The starting design is a 119-residue nanobody, modelled against a largely helical, hydrophobic surface of a non-specific lipid-transfer protein from rosids.

Target sequence: MGRSGKAKVGLMMLLLTVSMLLPRHRVGAAITCEQVTYLLIPCISYGVFGGTVAPSCCTGIKTLDAAAKTTEDRRKKCNCIKEGAAKIPGLNYDRVNEIPAKCGTTCPYKVTPDVDCSKVN

Starting binder: EVQLVESGGGVVQPGGSLRLSCAASGFDSSYYFMSWVRQAPGKGPEWVSRIFDVLGLTYYADSVKGRFTISRDNSKNTLYLQMNSLRPEDTALYYCARWDYEKGSWTSSSQGTLVTVSS

Backbone model:
């Protein structure tokens, strides 16, 4: 049973697949909603079901925070989160807004269905 | 408890079709990356297809694009793999897997369902 090799190959394939399927290269300057969505997928479990915030959710948030270097990037990130959250049945926005603190970071706005991302700096 | 149970395998001739099922229990599979993985005799595992249903994301390995379709039935919490135009090289043990966000790895059942493509 090649479980150790399968696990490492599976993780490596996942990382390579992510790189090939989601653009991470900076052409121009834009954060894309595809990037935001993929990095924050691990956060969905907490937002819908509660429990613990997955370590990969916290990693995703910190990666996005580091990538969002301009006001335009931060507004794009905000809009992507707003639009993505609206697609998720059963998402509890109070739990979503707990996530930054649980990951040791801050978010200067609340994620709500009607958040005004044009006011994000 | 998380469980994944595969079914639908069998013996089929080249060019035939099969539909595999993966019944999930203990979690709502629409909120997780779910995948089909296959292991041919004497070879390592190969991922085949992946879905994240609530966001409408599907992915396929190059070797199966255009022939295989991944889908879910939310009312049954069941993952499917429709396999068309089957070839002898598709012969393998097929199993489904769930991404474990806490561990950062795929978790699968040990059972699987056998697909044999031969004359």
């Amino acid at each position: 049973m090649g479980r150790s090799g399968k696990a490492k190959v599976g993780l490596m394939m996942l990382l390579l697949t992510v790189s090939m399927l989601l653009p991470r290269h900076r052409v121009g300057a834009a954060i894309t909603c595809e990037q935001v969505t993929y990095l924050l997928i691990p956060c969905i479990s907490y937002g819908v079901f509660g429990g613990t915030v997955a370590p990969s959710c916290c990693t995703g948030i910190k990666t996005l925070d580091a990538a969002a270097k301009t006001t335009e990037d931060r507004r794009k990130k905000c809009n992507c989160i707003k639009e993505g959250a609206a697609k998720i049945p059963g998402l509890n926005y109070d739990r979503v807004n707990e996530i930054p603190a649980k990951c040791g970071t801050t978010c200067p706005y609340k994620v709500t269905p009607d958040v005004d991302c044009s006011k994000v700096n | 408890e998380v469980q994944l149970v595969e079914s639908g395998g069998g013996v089929v001739q080249p060019g035939g079709s099969l539909r595999l099922s993966c019944a999930a229990s203990g979690f709502d599979s629409s909120y997780y990356f779910m995948s089909w993985v296959r292991q041919a005799p004497g070879k390592g595992p190969e991922w085949v297809s992946r879905i994240f249903d609530v966001l409408g994301l599907t992915y396929y390995a190059d070797s199966v694009k255009g022939r295989f379709t991944i889908s879910r039935d939310n009312s049954k919490n069941t993952l499917y793999l429709q396999m068309n135009s089957l070839r002898p090289e598709d012969t393998a043990l097929y199993y489904c897997a769930r991404w474990d966000y806490e561990k950062g790895s795929w978790t699968s059942s040990s059972q699987g369902t056998l697909v044999t493509v031969s004359s």

Numbering runs sequentially along each chain, without an antibody scheme. Binder F33, F52, L55 and Y101 surround target I41, while binder V54 rests on target P89. Binder Y31 lies against target V48, F49 and I88 and hydrogen-bonds to the P89 backbone, and binder E102 hydrogen-bonds to target T52.

All structures and outcomes here are computed predictions, untested by experiment. Each mutant is compared with the reference, the best design so far, and all replacements are in the binder.

## Mutant 1

Does Y101F+E102H leave binding unchanged? No, predicted binding rises sharply. F101 keeps the ring contact with target I41 and P42, though the backbone hydrogen bond to target S56 disappears as the pose shifts. H102 retains the hydrogen bond to target T52, adds another to its backbone and lies against target A54. These additions may explain part of the gain, but this mutant cannot separate the two replacements. Both enter the reference.

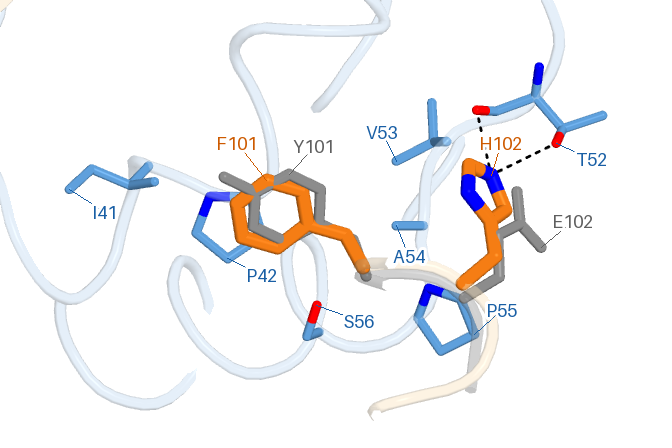
Y101F+E102H near target I41, P42, T52 and A54, with old side chains gray, new ones orange and target residues blue. Here and below, any dashes link polar atoms that lie close in one sampled model; the text goes by what most predictions agree on, which may be fewer bonds.

## Mutant 2

Does Y31R+L55I do anything to binding at all? Yes, it greatly weakens predicted binding. In the reference, Y31 covers target V48, F49 and I88, and L55 meets target I41, K87 and I88. The mutant has no reliable pose, so its contacts are unknown. Charged arginine plausibly suits this nonpolar surface poorly, though isoleucine may contribute. The reference stands.

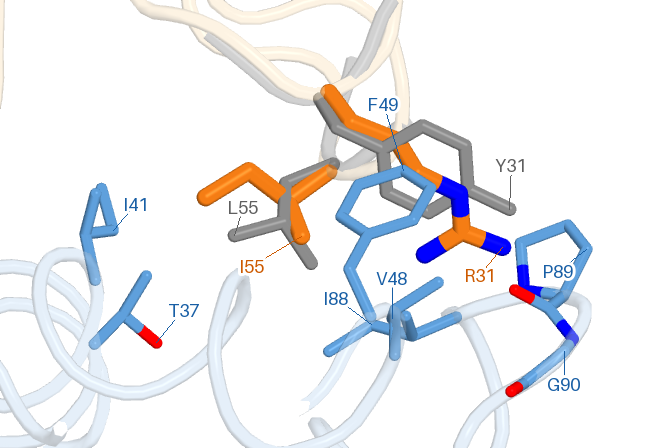
Y31R+L55I laid onto the reference pose, near target I41, V48, F49 and I88.

## Mutant 3

Does Y31F leave affinity intact? No, computed affinity drops steeply. In a shifted pose, phenylalanine still covers target V48, F49 and I88 and also touches P89, but it lacks the hydroxyl that bonds to the P89 backbone. That hydrogen bond appears to matter in a way that nonpolar contact cannot replace. Y31 stays.

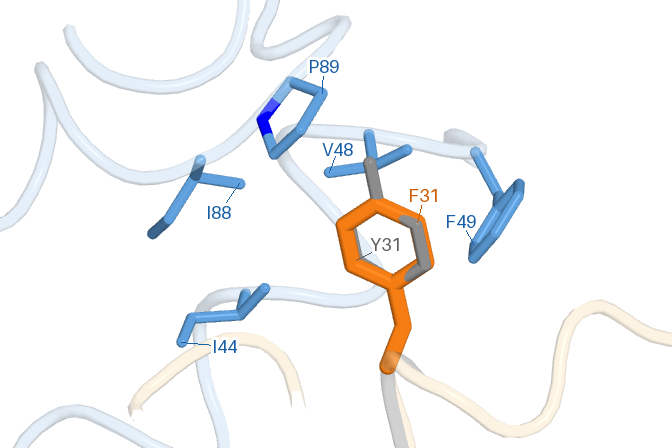
Y31F beside target V48, F49, I88 and P89, with the old binder laid onto the new pose.

## Mutant 4

In which direction does T58I+S105Y move binding? Upward: modelled binding improves. Position 58 has no lasting target contact before or after. S105 has none either, but the larger Y105 reaches target L14, and the shifted pose brings binder Y31 against target P89. Added nonpolar contact is a reasonable explanation, although neither replacement is tested alone. The pair is carried forward.

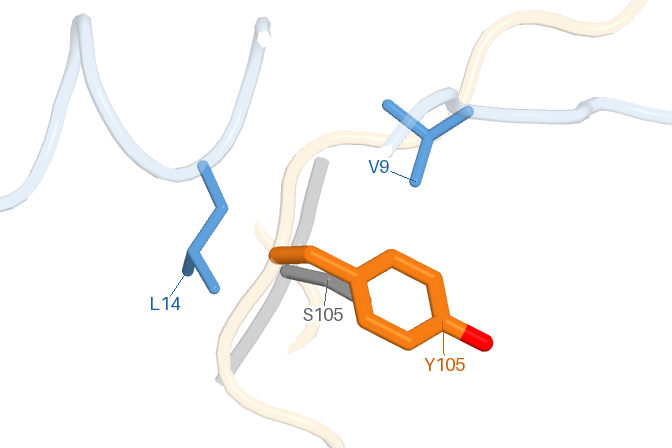
S105Y near target V9 and L14, with the old binder laid onto the new pose.

## Mutant 5

What happens to binding with Y31F+R50Y? It is predicted to get much weaker. Y31 gives up the hydroxyl that bonds to target P89, while R50, which only grazes target M20, L21 and Y38, becomes aromatic. No dependable pose emerges. Since Y31F is already costly alone, the result says little about tyrosine at 50. Neither is kept.

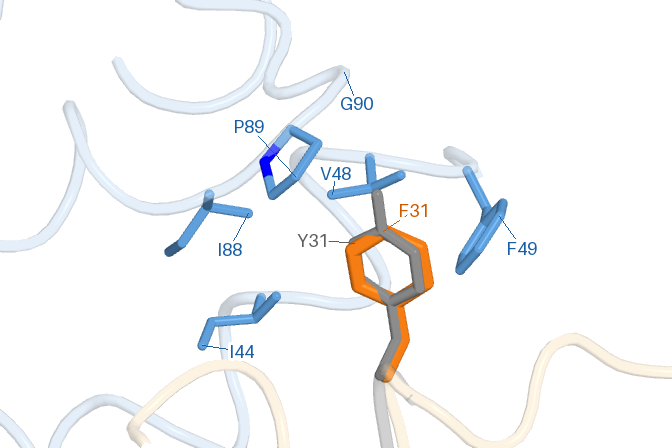
Y31F laid onto the reference pose, near target V48, F49 and P89.

## Mutant 6

Up, down or flat: how does H102E affect binding? Far down, in the prediction. Restoring glutamate preserves contact with target A54, but the pose shifts and both hydrogen bonds to target T52 vanish. This isolates position 102 and suggests that histidine, which can donate as well as accept hydrogen bonds, contributes to the gain in mutant 1. H102 remains.

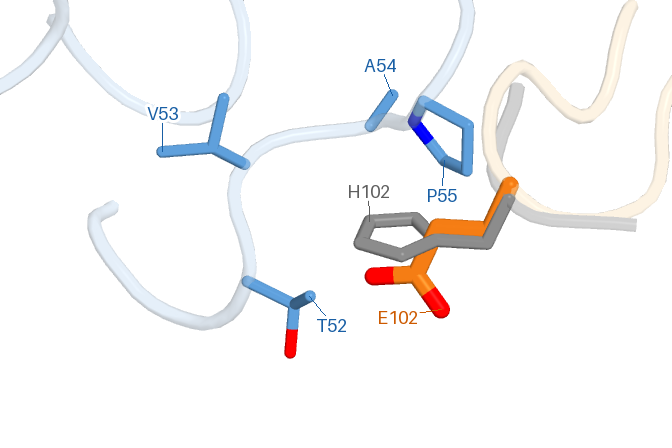
H102E beside target T52, V53, A54 and P55.

## Mutant 7

Does F33V+L55I leave binding unchanged? No, expected binding falls a long way. F33 rests on target I41, which the shorter valine hardly reaches. Isoleucine at 55 keeps target I41 but loses leucine's contact with target K87 as the binder moves. Both replacements seem to loosen the cluster around I41, in unknown proportions, and both are discarded.

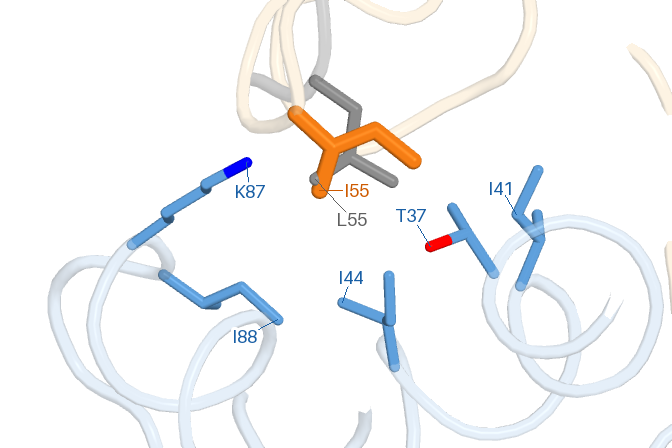
L55I among target I41, I44, K87 and I88.

## Mutant 8

Does Y105L+W106T do anything to binding? Yes, predicted binding weakens severely. In the reference, Y105 touches target L14, and W106 both lies against and hydrogen-bonds to target T17. With two smaller side chains, the binder cannot be placed with confidence. Lost aromatic surface may be responsible, but neither position can be singled out. The reference is unchanged.

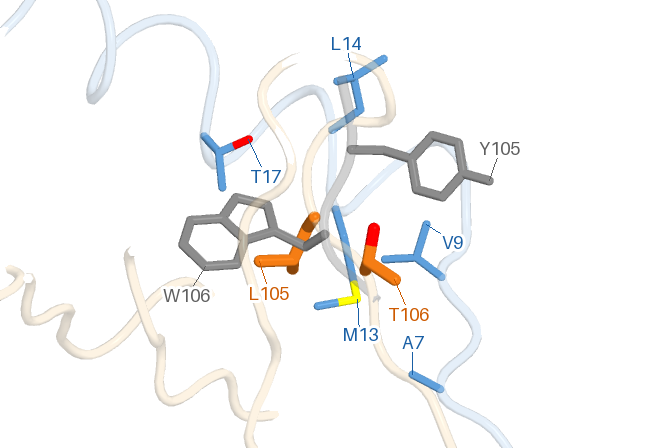
Y105L+W106T laid onto the reference pose, near target M13, L14 and T17.

## Mutant 9

Does affinity survive H102D intact? No, modelled affinity drops heavily. Histidine's two hydrogen bonds to target T52 are lost, and in the shifted pose aspartate merely brushes target T52, A54 and P55. Both acidic residues fare poorly despite their different lengths, perhaps because a carboxylate cannot donate a hydrogen bond to this loop. Histidine is retained.

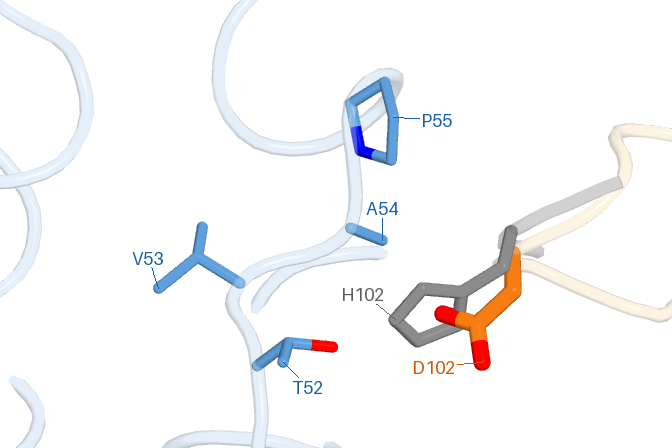
H102D beside target T52, A54 and P55.

## Mutant 10

Which way does binding move with R50I? Downward: it deteriorates greatly in the prediction. R50 makes only glancing contact with target M20, L21 and Y38, yet the mutant has no trustworthy pose. Those light contacts do not explain so large a loss. R50 stays in the reference.

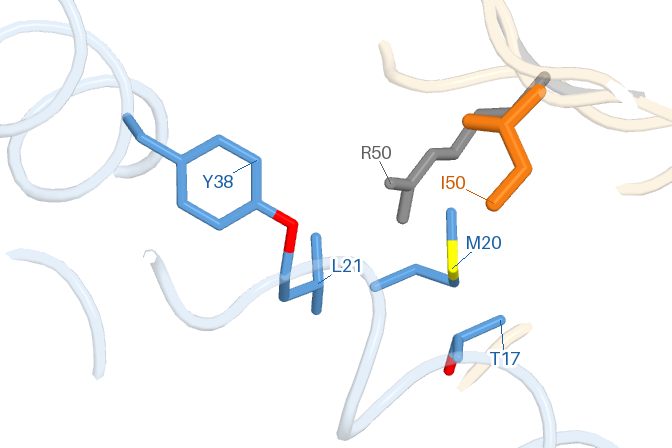
R50I laid onto the reference pose, near target M20, L21 and Y38.

## Mutant 11

What happens if we go with F33Y? Predicted binding improves. The ring stays on target I41 and now also meets target L22. As the pose adjusts, binder W47 settles against target L21 and binder R50 hydrogen-bonds to the L21 backbone, while binder Y31 loses its packing against target I88 and P89 but keeps its hydrogen bond. The added hydroxyl has no evident bonding partner on the target, so the benefit may come from this reseating. The mutant becomes the reference.

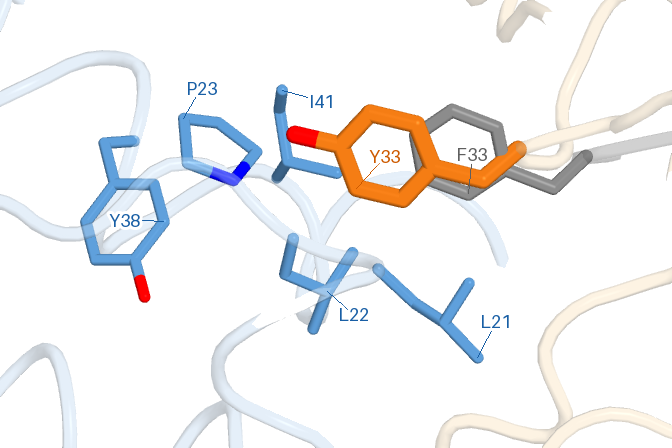
F33Y among target L21, L22, Y38 and I41.

## Mutant 12

Is binding up, down or flat with Y31W+W106P? Down, by a large computed margin. Y31 contacts target V48 and F49 and bonds to the P89 backbone, whereas W106 now only skims target L22. The mutant yields no reliable pose. Tryptophan is bulkier than tyrosine and lacks its hydroxyl, and proline constrains the backbone, so either could be at fault. Neither is adopted.

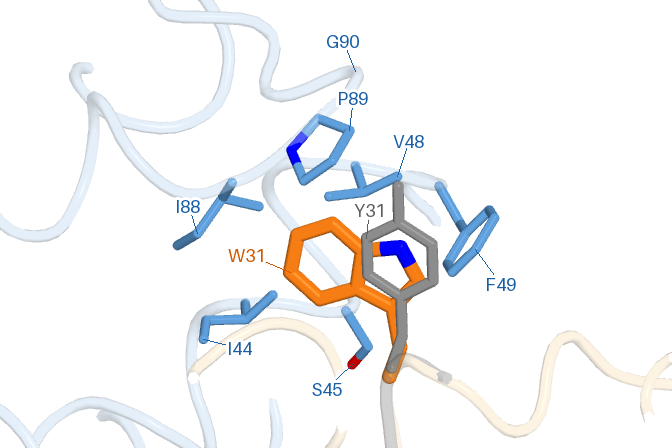
Y31W laid onto the reference pose, near target V48, F49 and P89.

## Mutant 13

Does F101L leave binding unchanged? No, predicted binding goes down. In this reference, F101 spans target I41 and P42 and makes a backbone hydrogen bond to target S56; leucine keeps only P42. Binder H102 also trades a hydrogen bond to target T52 for packing. New contacts from binder Y31 to target I88 and binder Y32 to target S45 apparently do not compensate. A flat ring seems to fit better, and F101 stays.

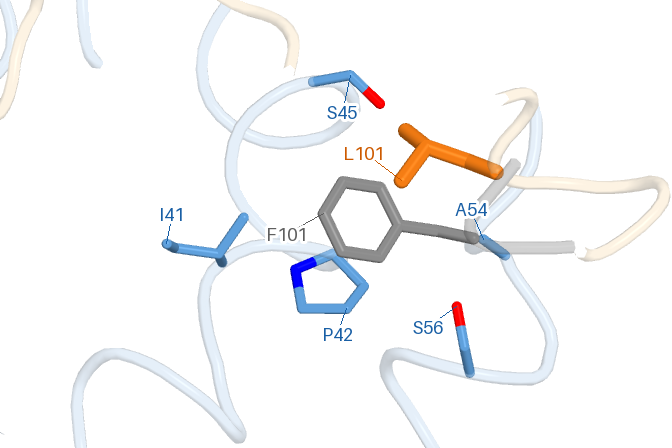
F101L beside target I41, P42 and S56.

## Mutant 14

Does Y33R+F101Y affect binding at all? Yes, it weakens modelled binding drastically. Both reference rings touch target I41, with Y33 also on target L22 and F101 on target P42. No credible pose remains for comparison. Placing a charge between hydrophobic residues is a plausible cost, but the hydroxyl at 101 may add to it. The pair is dropped.

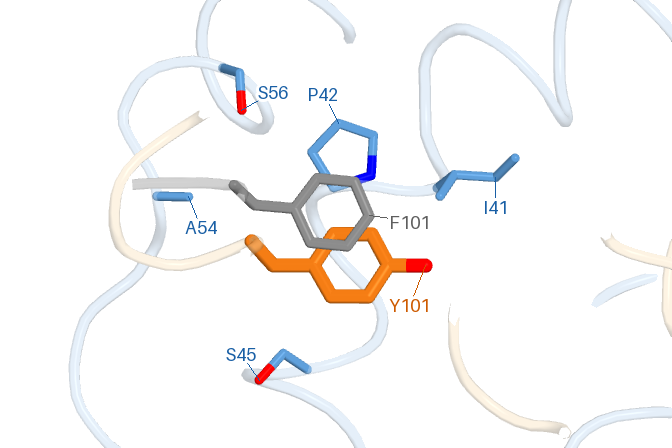
F101Y, one of the two replacements, near target I41, P42 and S56.

## Mutant 15

Does F101Y alone leave affinity intact? No, expected affinity drops. The pose shifts, yet tyrosine keeps the same contacts with target I41 and P42 and the backbone hydrogen bond to target S56, so the contacts leave the loss unexplained. Its smaller size suggests that Y33R adds a penalty of its own in mutant 14. The reference keeps phenylalanine.

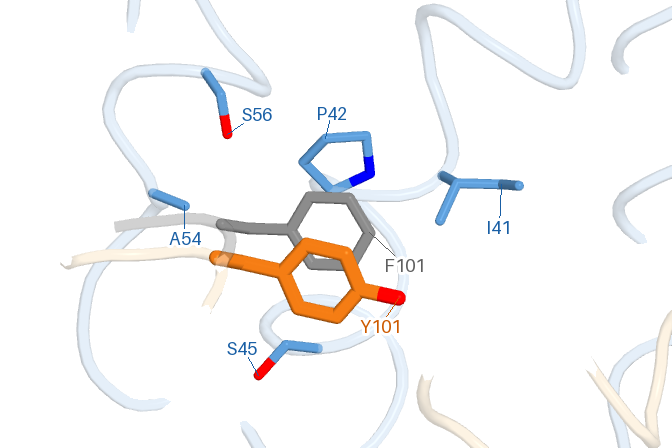
F101Y beside target I41, P42, S45 and S56.

## Mutant 16

In which direction does Y31R+Y105F take binding? Steeply downward, by prediction. Y105 has no persistent target contact in this reference, whereas Y31 holds target V48, F49 and the P89 backbone. The mutant cannot be placed reliably. Losing Y31 is the likelier cause, given mutant 3, though this pair does not prove it. The reference holds.

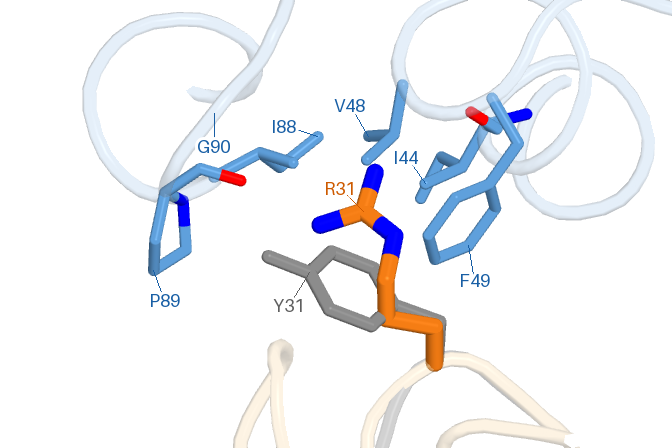
Y31R laid onto the reference pose, near target V48, F49 and P89.

## Mutant 17

What happens to binding with Y105G? Very little; the prediction is roughly unchanged. Neither tyrosine nor glycine makes lasting contact here, although the pose shifts and binder W47 and R50 lose their interactions with target L21. Whatever Y105 offers in mutant 4, its ring appears dispensable once it no longer rests on target L14. With no clear gain, Y105 stays.

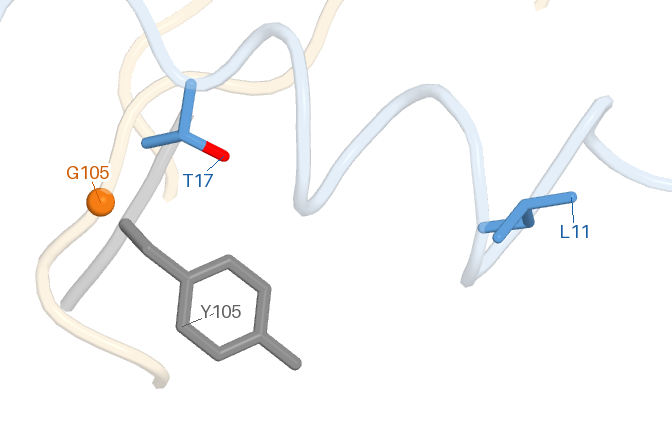
Y105G near target L11 and T17.

## Mutant 18

Up, down or flat: what does Y31K+L55R do to binding? Down, and the predicted loss is large. Lysine replaces the ring on target V48 and F49 and the hydroxyl bonded to P89. Arginine replaces a leucine lying against target I41, K87 and I88. No convincing pose results. Two positive charges probably suit this mostly nonpolar surface badly, especially near K87. Neither is carried forward.

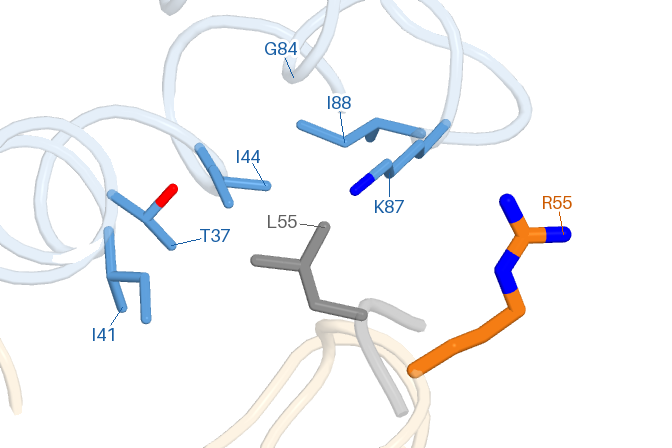
L55R laid onto the reference pose, near target I41, K87 and I88.

## Mutant 19

Does W99Y leave binding unchanged? Yes, computed binding is about the same. W99 touches target L22, while the smaller tyrosine finds no stable contact in the shifted pose. That contact seems to contribute little, perhaps because binder Y33 and R50 also meet L22 in the reference. W99 is retained.

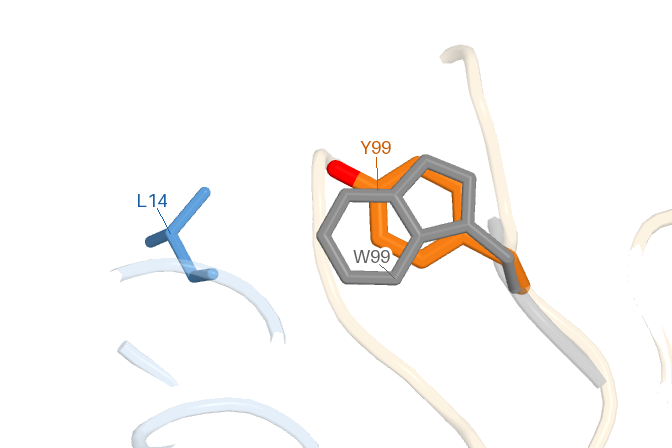
W99Y near target L14, with the old binder laid onto the new pose.

## What the target wants

The best design overall is mutant 11, which carries F33Y+T58I+Y101F+E102H+S105Y. It is predicted to bind far better than the start, with a confidently modelled interface.

Final binder: EVQLVESGGGVVQPGGSLRLSCAASGFDSSYYYMSWVRQAPGKGPEWVSRIFDVLGLIYYADSVKGRFTISRDNSKNTLYLQMNSLRPEDTALYYCARWDFHKGYWTSSSQGTLVTVSS

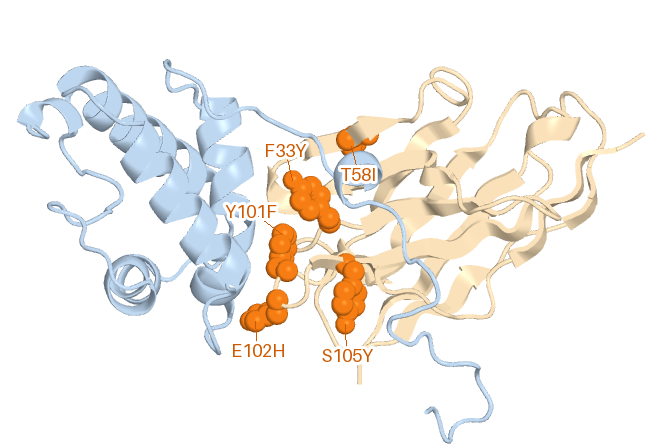
The final complex, with the target pale blue, the binder pale orange and side chains that differ from the start as orange spheres.

The predictions favor a hydrophobic cluster around target I41, with tyrosine at binder position 33, phenylalanine at 101, and F52 and L55 alongside. F52 is never varied, and L55 changes only in pairs, so their individual needs are less certain. Hydrogen bonds flank this cluster: position 31 favors tyrosine, with its ring on target V48 and F49 and its hydroxyl at the P89 backbone, and position 102 favors histidine against target T52. Binder R50, which bonds to the target L21 backbone, is also worth keeping.

Tyrosine at 99 and glycine at 105 are each tolerated in the final design, and the role of I58 is unresolved. The predictions disfavor removing the hydroxyl at 31, acids at 102, leucine or tyrosine at 101, and isoleucine at 50. On the weaker evidence of paired replacements, they also argue against shrinking position 33 or placing positive charge at 31, 33 or 55.